# Reviewing a minibinder against a Stappiaceae head-tail adaptor protein

The target is a head-tail adaptor protein from Stappiaceae, or possibly one domain of it. Its site is a largely nonpolar patch of beta strands and adjoining loops.

Target sequence: MRAGAYRVPVILQRPLETRSASGDITTTYEAAGSVFAALRLKSQSERFADSRSASSKTWEIRLRPFSGLAGGWRILFGTRVLRVLSVCDPTGLRRELLCETEEESP

Starting binder, 63 residues: SARQVYEELREIAQEMPSPENREFFRDLLRRYESASPREQRRIFNEHLARVKAIGEEAEAAAQ

Structure prediction before any mutation:
């Protein structure tokens, strides 16, 4: 990411829950749209010295207000899938949303 | 909704830095205005595919 080019288009995905005949809940995702966002890698943790890469990455995603965006949604950035953990309005001024996300392992 | 998708296409077409990408989304926007609901869904999917590709390019360039 370079200075002056912090805006990256991402895809927002809304969770859809479906009940099977057995009563199991299955979550699928529906694309809700695309927006420009700012992404910042917040943290990365590793369990051990790469014997079986178990890294966990969390990202802060900032974007304009988007109706319904909440925990449980996904944000797609290129090949990366980011699970939305929480959404807040960091200033309270309804100008942006701050999403805490965790990158899903392939 | 069809209106939300229209506004997304308009915003993306205005703000894309690449002239090639701006023209791509501008063409989708024009087609969207006069499209049937089935065509609108197809255009929405075309735009998502392009956005995904643009994101992959941005991801690769950051390395």

Binder helix 1 lies along target Gly33, Ser34 and Phe36. Helix 3 runs from target Ala31 across Ile11 and Pro9 to the stretch from Phe77 to Arg80. All structures, and all verdicts on whether binding rises, falls or holds, are computed rather than measured.

## Round 1: L48P+E56P+E59D

All three substitutions fall in helix 3, where Leu48 rests on target Ile11 and Ala31, and Glu56 on target Gly78 and Thr79. Binder Glu59 touches target Phe77, hydrogen-bonds to Thr79 and forms a salt bridge with Arg80.

The variant ranks far lower and cannot be placed reliably on the target. Prolines probably disrupt the helix, though the shorter acid at 59 may contribute.

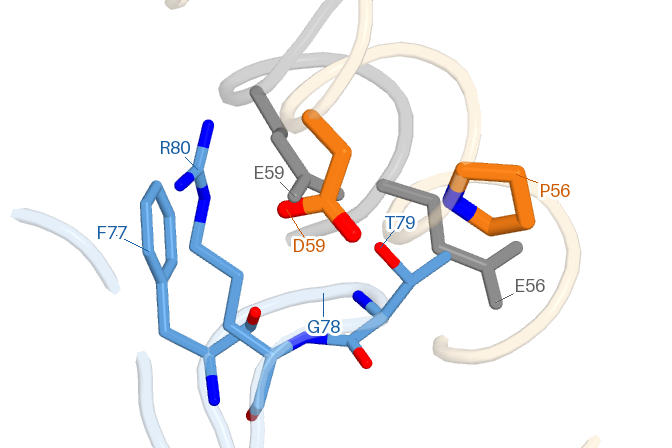
E59D and E56P, laid onto the parent's pose near target Phe77 to Arg80, with old side chains gray, new ones orange and target residues blue. In every panel, a dashed line is a polar contact in that particular model; the text goes by what most predictions agree on, which may be fewer bonds.

## Round 2: E59L

Leucine replaces binder Glu59, removing the carboxylate that engages target Thr79 and Arg80. This is expected to reduce affinity sharply, and no dependable complex emerges. The starting design may rely on these polar bonds to anchor helix 3.

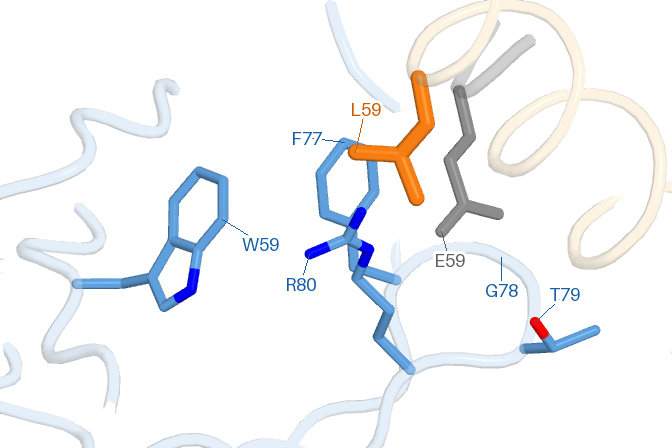
E59L beside target Phe77, Thr79 and Arg80.

## Round 3: K52Y

Lys52 in helix 3 only grazes target Ile11 and Gly78. With tyrosine there, the design ranks lower. The ring makes the same marginal contacts, so these do not explain the drop.

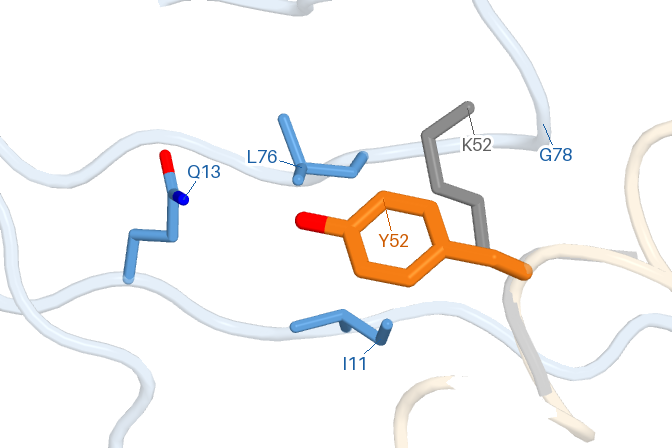
K52Y near target Ile11, Gln13, Leu76 and Gly78.

## Round 4: E56L

Binder Glu56, which lies against target Gly78 and Thr79, becomes leucine. Predicted binding is essentially unchanged, and the substitution is not kept. Leucine meets the same residues, while binder Glu59 adds packing against target Thr79. The contact at 56 apparently needs no charge.

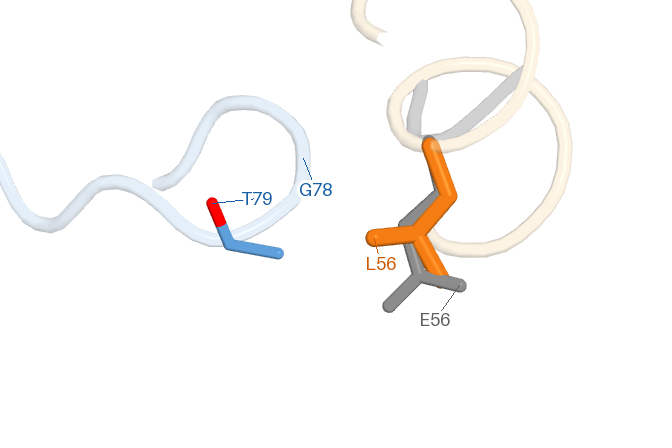
E56L next to target Gly78 and Thr79.

## Round 5: K52E

This substitution reverses the charge of binder Lys52, at the fringe of target Ile11 and Gly78. The design is predicted to bind far worse, and its placement is uncertain. Lysine sits about one turn from the binder's own Glu56, so a helix-stabilizing attraction may have become a repulsion.

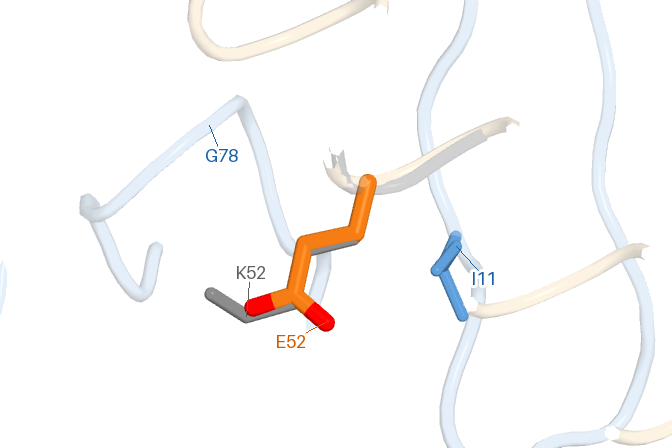
K52E near target Ile11 and Gly78.

## Round 6: L48Q+G55E+E59M

Along helix 3, Leu48 covers target Ile11 and Ala31, Gly55 skims Phe77 and Gly78, and Glu59 bonds with Thr79 and Arg80. Replacing all three is expected to hurt badly, and the model finds no convincing binding mode. A polar amide on nonpolar surface, crowding at 55 and the lost salt bridge are all possible causes.

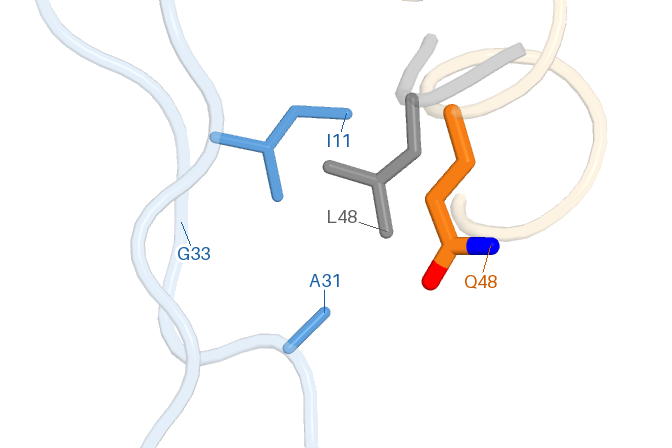
L48Q, superimposed on the parent's pose, with target Ile11, Ala31 and Gly33.

## Round 7: E15I+F44N+L48V

Glu15 in helix 1 leans on target Phe36. In helix 3, Phe44 covers target Ala31 and Gly33, and Leu48 covers Ile11 and Ala31. The combination ranks much lower, with no trustworthy interface to inspect. Smaller side chains at 44 and 48 may fail to reach this flat surface, but no substitution is tested separately.

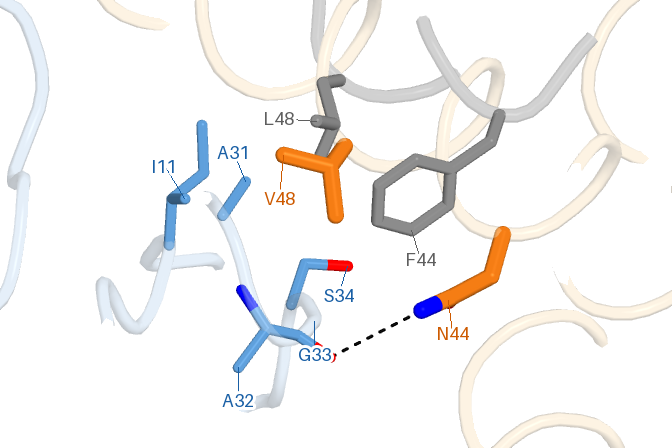
L48V and F44N opposite target Ile11 and Ala31 to Ser34.

## Round 8: E8Q

Glu8 in helix 1 sits against target Gly33 and hydrogen-bonds to the backbone of Ser34. Exchanging its acid for an amide is expected to enhance affinity, and this variant becomes the parent sequence.

Gln8 keeps those interactions, and binder Ala58 now meets target Phe77. Glutamine has the same reach without the charge and can both donate and accept hydrogen bonds, which probably suits a partly buried position beside a strand's backbone.

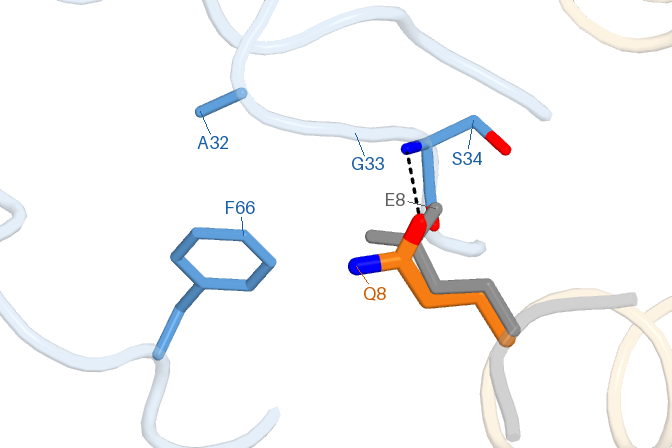
E8Q with target Ala32, Gly33, Ser34 and Phe66.

## Round 9: G55I

Gly55 in helix 3, in faint contact with target Phe77 and Gly78, gains a branched side chain. Binding is predicted to be much worse than for the parent sequence, and the binder's position is unresolved. Glycine probably permits a close approach that isoleucine obstructs.

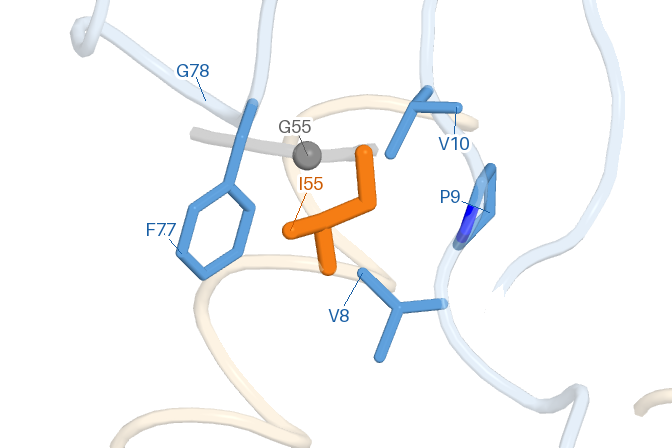
G55I among target Pro9, Val10, Phe77 and Gly78.

## Round 10: I12H+V51T+G55I

Ile12 in helix 1 touches target Phe36. In helix 3, Val51 nestles among target Pro9, Ile11 and Ser34, and Gly55 borders Phe77 and Gly78. This variant ranks far lower.

Binder His12 hydrogen-bonds to target Ser34 and reaches Val35, and binder Ile55 presses on target Pro9, Phe77 and Gly78. However, binder Thr51 retains only Ser34, Phe44 and Leu48 leave target Ala31, and His47 loses its hydrogen bond to target Ser34. Bulk at 55 and polarity at 51 may together unseat helix 3.

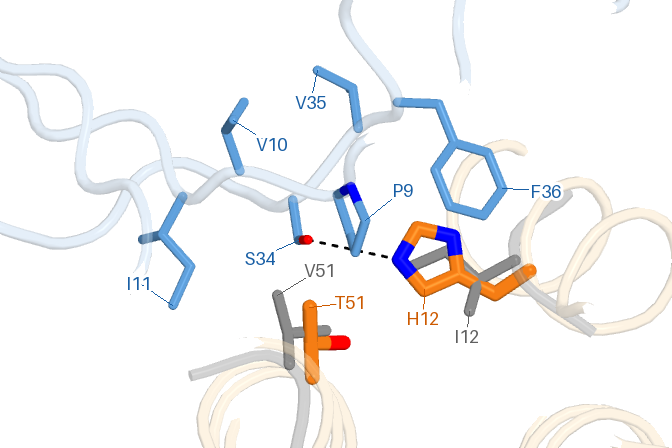
I12H and V51T with target Pro9, Ile11, Ser34, Val35 and Phe36.

## Round 11: I54P+E56Q+A58L

In helix 3, Ile54 brushes target Pro9, Glu56 contacts Gly78 and Thr79, and Ala58 contacts Phe77. A large reduction in affinity is expected, and no reliable complex is predicted. Proline, which lacks the backbone hydrogen a helix needs, is a likely cause, though the other substitutions cannot be excluded.

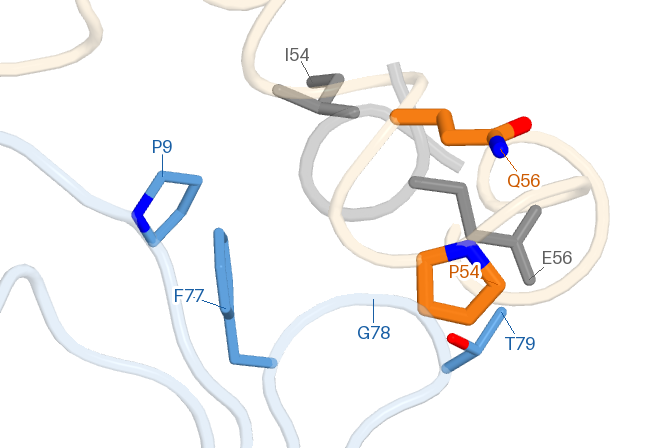
I54P and E56Q, laid onto the parent's pose, with target Pro9 and Phe77 to Thr79.

## Round 12: E59L

Leucine again replaces binder Glu59, the partner of target Phe77, Thr79 and Arg80, now with Gln8 in the binder. The variant ranks about level with the parent sequence and is not adopted.

Leu59 gives up the polar bonds but stays against target Phe77 and Arg80. Only E8Q separates this variant from that of round 2, so a better anchored helix 1 may make those bonds dispensable.

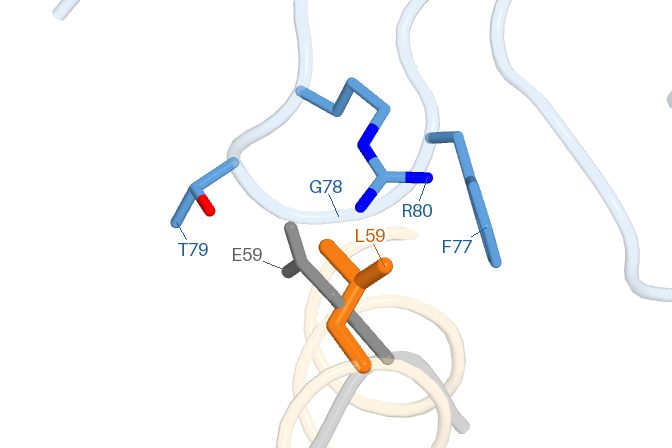
E59L facing target Phe77, Gly78, Thr79 and Arg80.

## Round 13: I12H+M16A+V51T

Binder Ile12 and the loop residue Met16 both touch target Phe36, while binder Val51 meets target Pro9, Ile11 and Ser34. Together, the substitutions are expected to hurt severely.

Binder His12 and Thr51 each hydrogen-bond to target Ser34, but Thr51 loses Ile11 and Ala16 scarcely reaches Phe36. Binder Phe44 and Leu48 also leave target Ala31, and Ala58 leaves Phe77. The new hydrogen bonds apparently cannot repay the lost nonpolar packing.

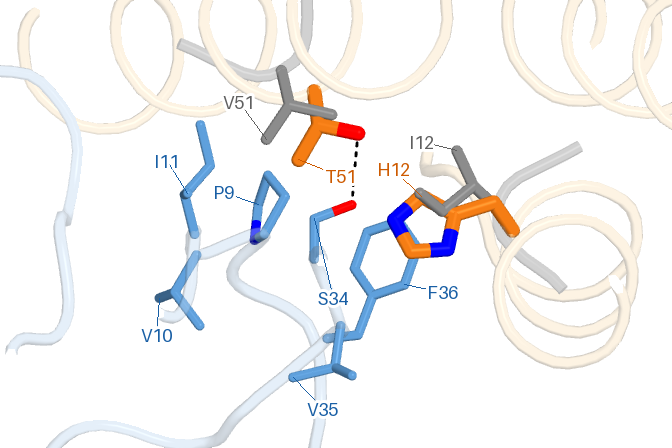
V51T and I12H near target Pro9, Ile11, Ser34 and Phe36.

## Round 14: I12H+H47F+E59L

Binder Ile12 contacts target Phe36, His47 in helix 3 hydrogen-bonds to target Ser34, and Glu59 bonds with target Thr79 and Arg80. The variant is predicted to bind better and becomes the parent sequence, with all three substitutions joining E8Q.

His12 now hydrogen-bonds to target Ser34 while touching Phe36, Phe47 lies against Ser34, and Leu59 meets Phe77 and Arg80. Binder Glu11 trades a salt bridge with target Arg64 for contact with Phe36. Binder Met16 gains target Pro9, and Leu48 loses Ala31.

Since E59L alone is neutral in round 12, the gain probably involves positions 12 and 47, whose effects are not separated. Histidine may take over the bond to the serine while phenylalanine shields it from water. His12 also appears in rounds 10 and 13, so it does not guarantee a gain.

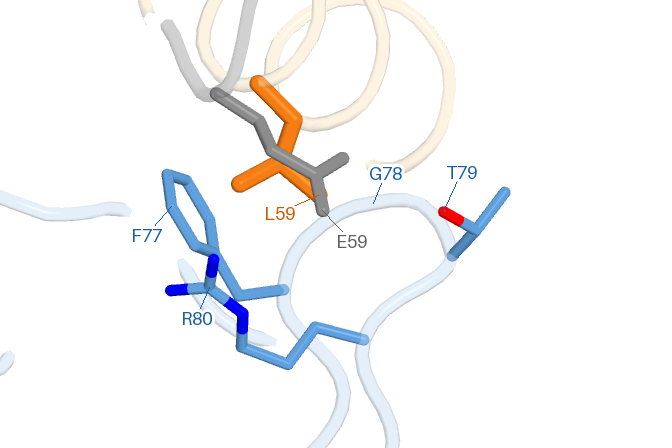
E59L alongside target Phe77 to Arg80.

## Round 15: K52W

Binder Lys52, now resting on target Gly78, becomes tryptophan. Expected affinity holds about steady, and the parent sequence keeps lysine.

Trp52 touches target Ile11, Gly78 and Thr79 and hydrogen-bonds to the Gly78 backbone. Meanwhile binder Gln8 loses target Gly33 and Glu56 loses Gly78, so gains and losses may cancel.

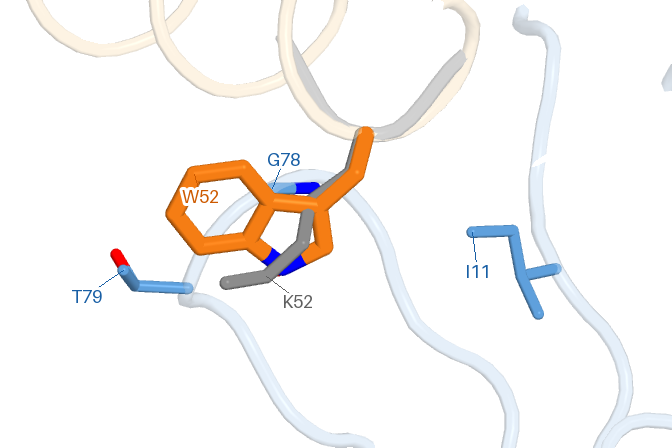
K52W with target Ile11, Gly78 and Thr79.

## Round 16: Q8N

Binder Gln8, which touches target Gly33 and bonds to the Ser34 backbone, is shortened by one methylene. The result ranks far lower.

Asn8 keeps the hydrogen bond but shifts its packing to target Ser34. Binder Met16 loses target Pro9 and Leu48 loses Gly33, although binder Ile54 gains Pro9 and Glu11 and Glu15 form salt bridges with target Arg64. The shorter amide may pull the binder into a poorer fit.

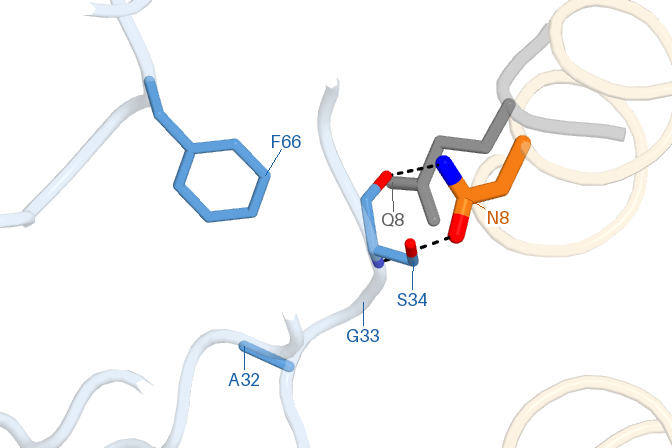
Q8N beside target Ala32, Gly33, Ser34 and Phe66.

## The final design

The best design is that of round 14, E8Q+I12H+H47F+E59L, which ranks far higher than the start.

Final sequence: SARQVYEQLREHAQEMPSPENREFFRDLLRRYESASPREQRRIFNEFLARVKAIGEEALAAAQ

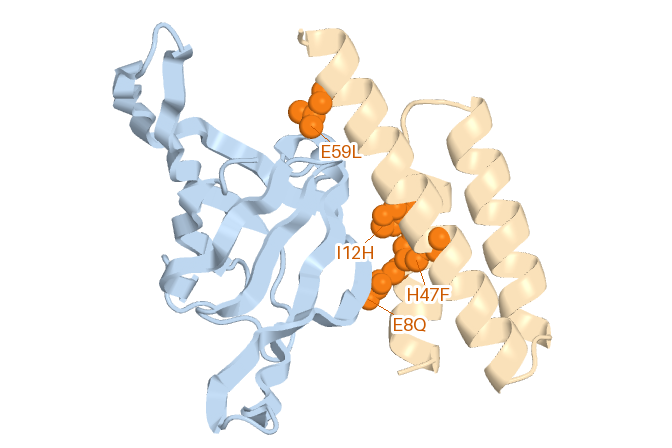
The whole final complex, with the target pale blue, the binder pale orange and side chains that differ from the start as orange spheres.

## What this target wants from a binder

The predictions favor polar bonds centered on target Ser34 and surrounded by nonpolar packing. The clearest preference is for glutamine at binder position 8, over both the charged glutamate and the shorter asparagine. His12 and Phe47 are favored in combination, one bonding to the serine and the other lying against it.

Around this center, the best design keeps binder Met16 on target Pro9 and Phe36, and binder Phe44, Leu48 and Val51 across target Gly33, Ile11 and Pro9. Smaller or more polar replacements rank far lower, though all are tested only in combinations. Positions 56 and 59, facing the target loop, each tolerate leucine, the latter only in designs carrying Gln8.

The predictions argue against bulk at Gly55, glutamate or tyrosine at 52, and probably proline in helix 3. They favor a new hydrogen bond or salt bridge only when most of the close packing over the target's strands survives.